# Varying an antibody Fv against a bacterial maturation protease

The target is the bacterial nickel-type superoxide dismutase maturation protease, or possibly one domain of it: MLKVTGESLSPLFMQGDYILVIKIPYFLRRLKPGDVVVFRHPAYGVMIKRLERFSEDGEELFVLGSHPESNDSRSFGPVPHHWVTGKVILRISR

The starting binder is an antibody Fv: VH: QVQLQESGPGLVKPSQTLSLTCSFSGFSLSTSGNGVGWIRQPSGKGLEWLAHILFDDKKSYNPSLKSRLTISKDTSKNQVSLKITSVTAADTAVYFCARINVRNFGFESWGQGTLVTVSS VL: DIQMTQSTSSLSASVGDRVTITCRASQSIYGYLNWYQQKPGKAVKLLIYWGKRLQSGVPSRFSGSGSGTDYTLTISSLQQEDFATYFCQQAFDQPYTFGQGTKLEIK

Numbering runs sequentially along each chain, and binder residues are marked VH or VL. The site on the target includes a strand and loop from Arg40 to Tyr44, the acidic loop residues Asp57, Glu59 and Glu60, and a partly helical stretch from Ser75 to Trp83.

All structures and outcomes here are computed predictions, not measurements. Each round mutates the baseline, meaning the best design so far, and is compared with it.

## CDR-H2 and CDR-L2

Round 1 tries VH K58N, and the variant is expected to fall far short of the baseline in binding. VH Lys58 lies against target Tyr44, whereas the asparagine cannot be placed reliably. Lysine's long hydrocarbon stem can cover an aromatic ring, which a short amide probably does less well.

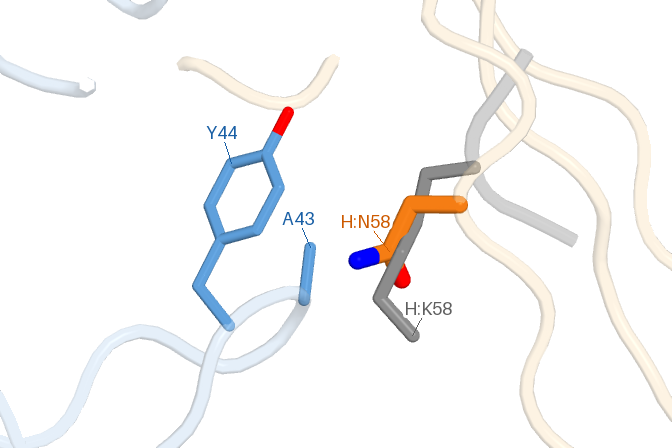
VH K58N beside target Ala43 and Tyr44, with the old side chain gray, the new one orange and target residues blue. Throughout, dashed lines are the polar contacts of just the one model drawn; the text counts only contacts that most of the models share.

Swap in VL R53H for round 2, and the Fv ends up a weaker predicted binder. VL Arg53 forms a salt bridge with target Glu60. The histidine's position is uncertain, but being shorter and mostly neutral, it is probably a poorer partner for this acidic loop.

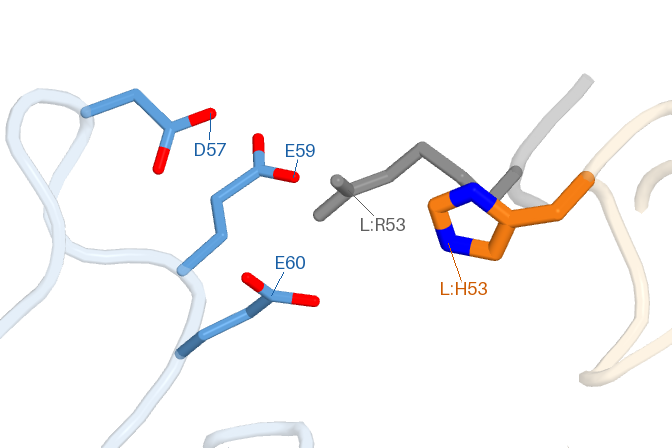
VL R53H with target Asp57, Glu59 and Glu60.

Where VH F55V is made, in round 3, computed affinity drops sharply. The ring of VH Phe55 rests on target Ser75. The model gives no dependable placement for valine, which may be too short to cover the same surface.

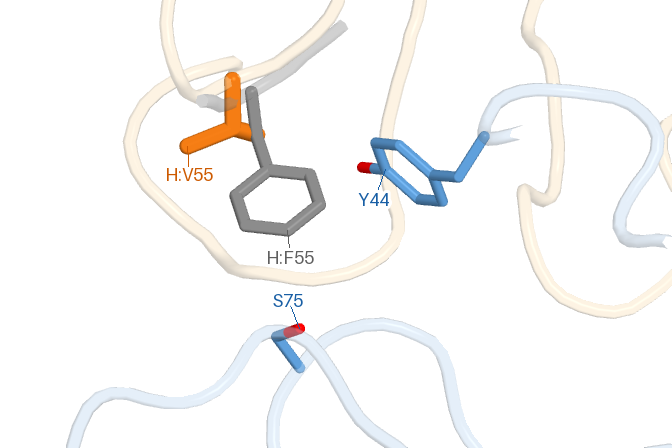
VH F55V laid onto the earlier design's pose, near target Tyr44 and Ser75.

## The loops around target Pro42, Ser75 and Phe76

Round 4 pairs VH R103L with VL Q94W, and against the baseline this variant loses heavily on predicted affinity. VH Arg103 only grazes target Phe76 and Pro78, as VL Gln94 does target Pro42. Neither replacement is placed with confidence. Such light contacts do not explain the loss, and either mutation could be responsible.

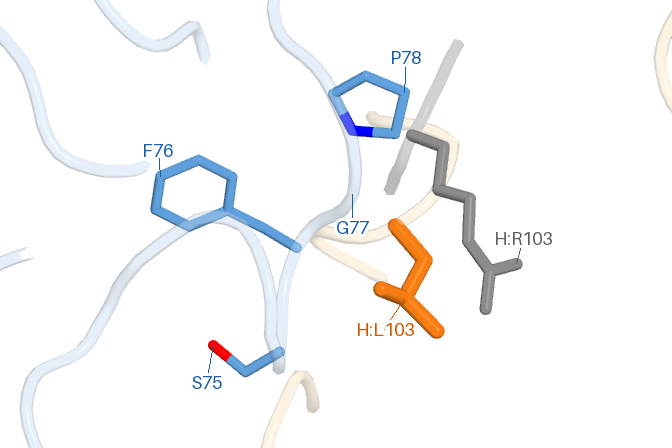
VH R103L with target Ser75, Phe76, Gly77 and Pro78.

In round 5, the model says VH V102H with VL Y96I greatly weakens the interface. VH Val102 sits against target Phe76, while VL Tyr96 leans on target Pro42 and hydrogen-bonds to its backbone. The new arrangement is unclear. Isoleucine has no hydroxyl for that bond, and histidine may fit poorly in valine's space, but their effects cannot be separated.

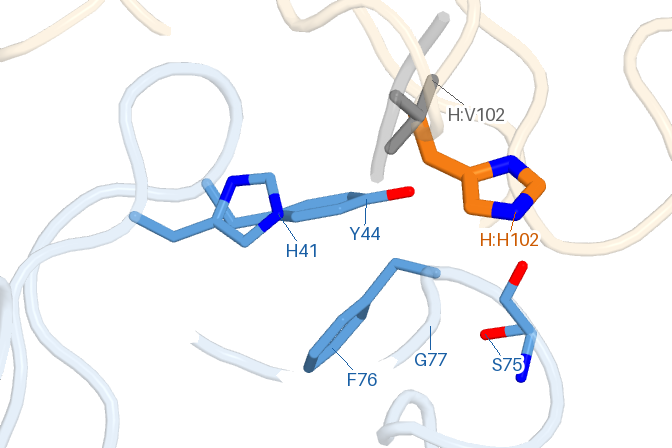
VH V102H among target His41, Tyr44, Ser75 and Phe76.

Given VH F55L in round 6, the variant is expected to bind far more weakly than the baseline. Leucine has no trustworthy position where VH Phe55 met target Ser75. Together with the valine result, this suggests that hydrophobicity alone is insufficient and that the broad, flat ring matters.

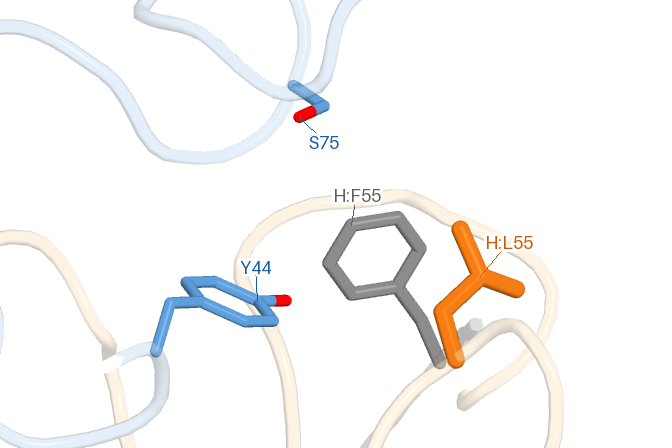
VH F55L laid onto the earlier design's pose, near target Tyr44 and Ser75.

Round 7 swaps in VH V102G and VL A91T, and the Fv ends up a much weaker predicted binder. The original side chains touch target Phe76 and Pro42 respectively, and the new contacts are unresolved. Glycine removes a nonpolar side chain and may loosen CDR-H3, while threonine adds a branch close to the backbone. Either could be costly.

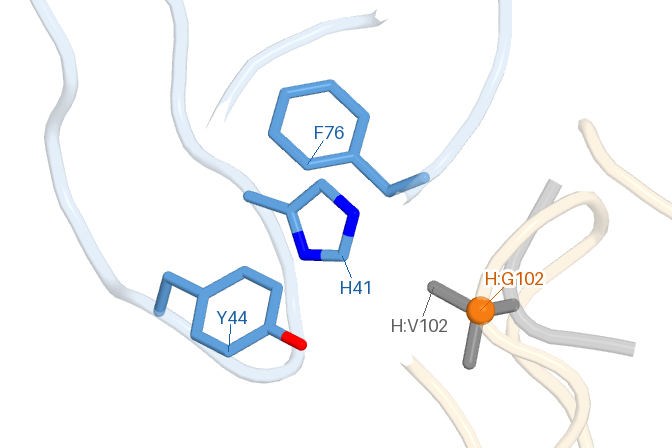
VH V102G with target His41, Tyr44 and Phe76.

Where VL A91G is made alone, in round 8, modelled affinity falls steeply. VL Ala91 nestles against target Pro42, and the glycine cannot be located with confidence. Losing even a methyl group may leave a gap or make the loop too flexible. The starting design remains the baseline.

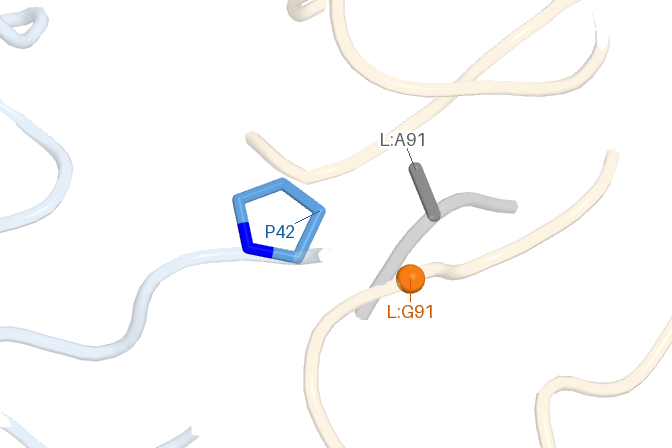
VL A91G beside target Pro42.

## The light chain at target His82 and Pro42

Against the baseline, round 9's VL Y30N variant wins on predicted affinity. VL Tyr30 merely brushes target His82 and Trp83, whereas VL Asn30 hydrogen-bonds to the backbone of target His82. A compact amide seems to suit this spot better than a large ring with little to rest on. The mutation is carried forward.

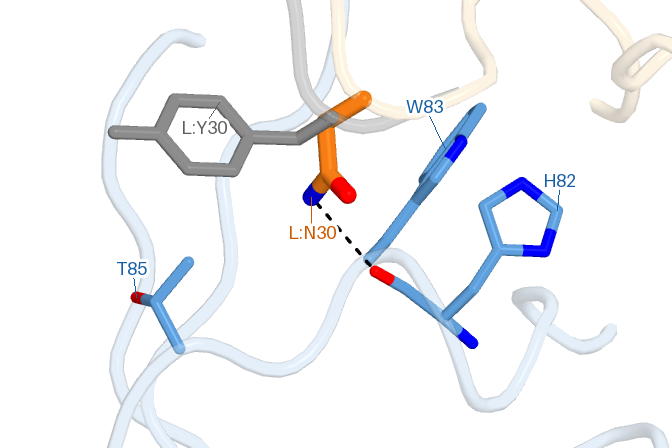
VL Y30N with target His82, Trp83 and Thr85.

For round 10, the model says VL Y96H leaves binding about as strong as before. VL Tyr96 hydrogen-bonds to the backbone of target Pro42, while histidine presses against that proline instead. Elsewhere, VH Asp56 stops packing against target Tyr44, and VH Arg103 against target Pro78. The new ring contact may offset these losses, but the baseline keeps tyrosine.

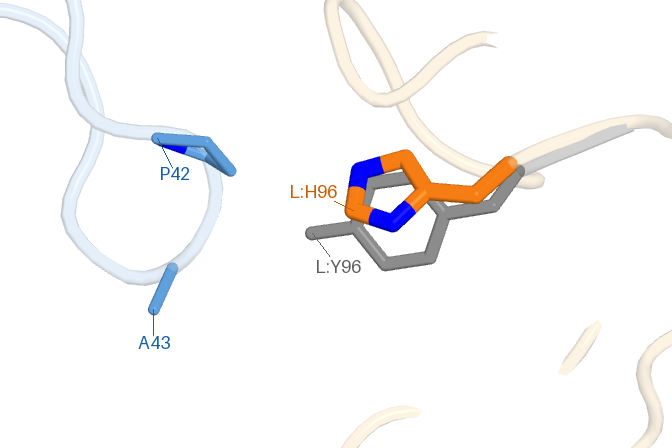
VL Y96H beside target Pro42 and Ala43.

## CDR-H3 and CDR-L3 along target Arg40 to Tyr44

Given VH V102P in round 11, the variant is expected to trail the baseline badly in binding. In the current baseline, VH Val102 touches target Phe76 and uses its backbone to hydrogen-bond with target His41. Proline's placement is uncertain. It lacks a backbone NH and restricts loop shape, so it may disrupt that arrangement.

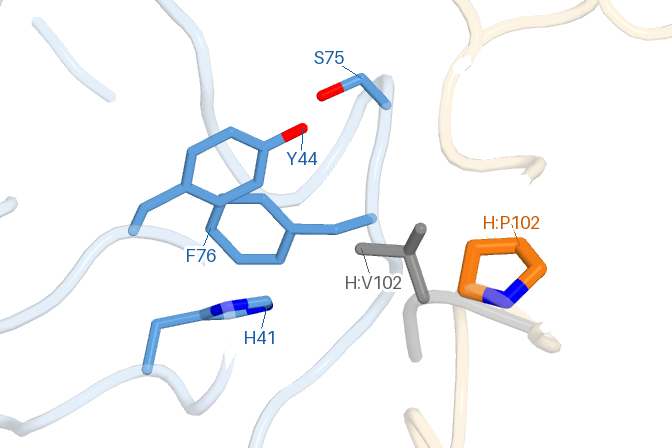
VH V102P among target His41, Tyr44, Ser75 and Phe76.

Swap in VH F105M and VL F92Y for round 12, and the Fv ends up a stronger predicted binder. VH Met105 covers target Pro42 and Ala43 as phenylalanine did, and VL Tyr92 retains the packing and backbone hydrogen bond with target Arg40.

The differences lie nearby. VH Val102 gains contact with target Tyr44, VH Arg103 loses its salt bridge to target Glu60 and its packing against target Pro78, and VL Ala91 eases off target Pro42. These shifts do not clearly explain the gain, and neither mutation can be credited alone. Both join the baseline.

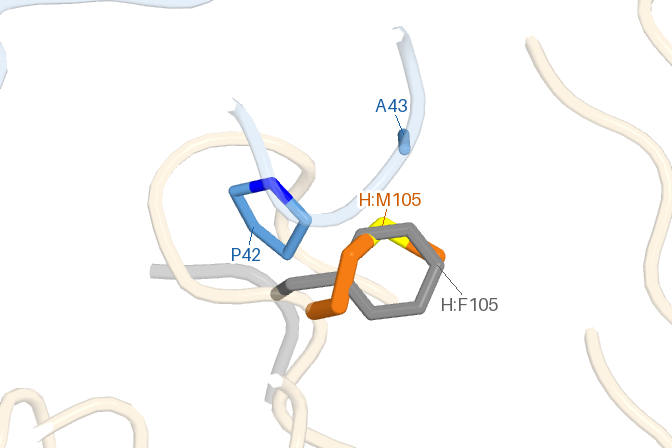
VH F105M beside target Pro42 and Ala43.

Where VH N104D is made, in round 13, computed affinity is roughly preserved. VH Asn104 skims target Pro42 and Trp83, and aspartate skims only the proline. The backbone hydrogen bond from VL Gly31 to target His82 also disappears. So marginal a side chain may simply tolerate a charge, and the baseline stays as it is.

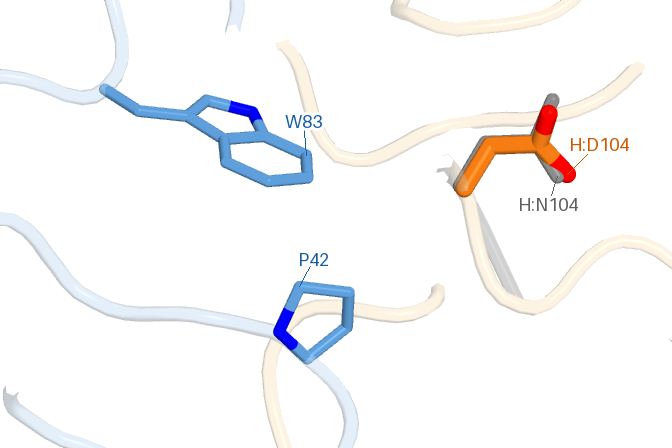
VH N104D with target Pro42 and Trp83.

Against the baseline, round 14's VH V102L variant loses on predicted affinity. Like valine, leucine contacts target Tyr44 and Phe76 and keeps the backbone hydrogen bond to target His41, so the contacts do not explain the result. Valine's compact, branched shape may fit the space or support the loop better.

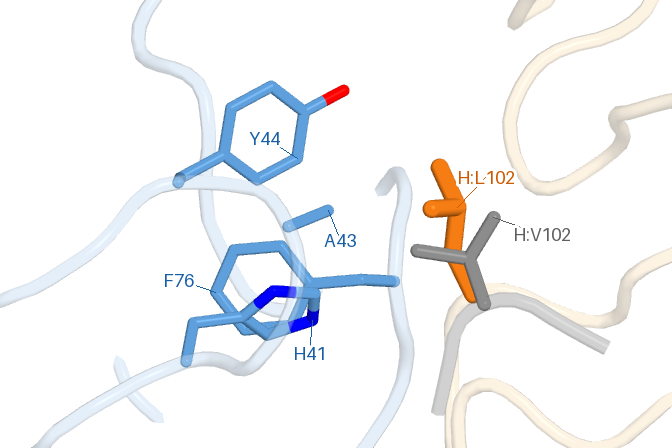
VH V102L among target His41, Ala43, Tyr44 and Phe76.

In round 15, the model says VL Y92G weakens the interface. Glycine keeps the backbone hydrogen bond to target Arg40 but has no ring to lay against that residue. The salt bridge from VL Asp93 to target Arg40 also goes, as does the backbone bond from VL Gly31 to target His82. The ring plausibly helps hold the arginine in place.

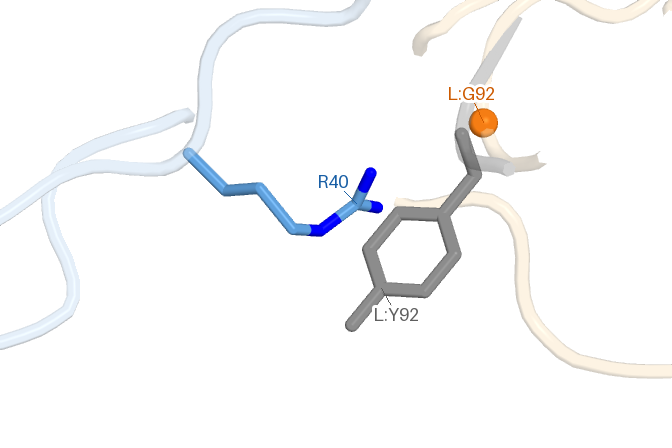
VL Y92G beside target Arg40.

Given VL A91N in round 16, the variant is expected to surpass the baseline in binding. VL Ala91 by now only grazes target Pro42, and the longer asparagine restores close contact. VH Arg103 regains its salt bridge with target Glu60 and VH Met105 reaches target His41, although VL Arg53 loses a salt bridge to target Asp57. Better filling of the space beside the proline would fit both this result and the glycine one. The mutation is kept.

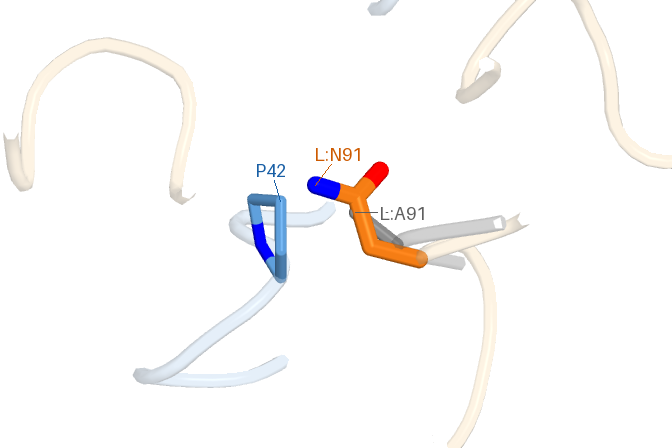
VL A91N beside target Pro42.

## The whole interface

The best design overall carries VH F105M with VL Y30N, A91N and F92Y: VH: QVQLQESGPGLVKPSQTLSLTCSFSGFSLSTSGNGVGWIRQPSGKGLEWLAHILFDDKKSYNPSLKSRLTISKDTSKNQVSLKITSVTAADTAVYFCARINVRNMGFESWGQGTLVTVSS VL: DIQMTQSTSSLSASVGDRVTITCRASQSINGYLNWYQQKPGKAVKLLIYWGKRLQSGVPSRFSGSGSGTDYTLTISSLQQEDFATYFCQQNYDQPYTFGQGTKLEIK

It is predicted to bind far better than the start, and its interface is modelled with confidence.

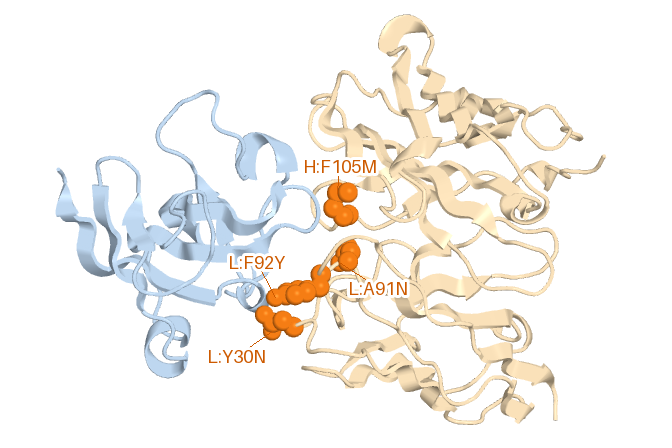
The whole final complex, with the target pale blue, the binder pale orange and the side chains that differ from the start as orange spheres.

The predictions favor a binder that closely surrounds target Arg40 to Tyr44. VL Tyr32, VL Asn91 and VH Met105 gather around target Pro42, and an aromatic ring at VL 92 lies against target Arg40. VH Met105 and VL Tyr92 are favored over the original phenylalanines only as a pair. Either tyrosine or histidine serves at VL 96.

Around target Tyr44, Ser75 and Phe76, the predictions favor a long lysine at VH 58, a phenyl ring at VH 55 and a compact valine at VH 102. They also favor arginine at VL 53 facing the acidic loop, and a small hydrogen-bonding amide at VL 30 beside target His82.

The changes to avoid, by these predictions, are glycine at VL 91 or 92, valine or leucine at VH 55, proline or leucine at VH 102, and shorter, neutral replacements for VH Lys58 or VL Arg53.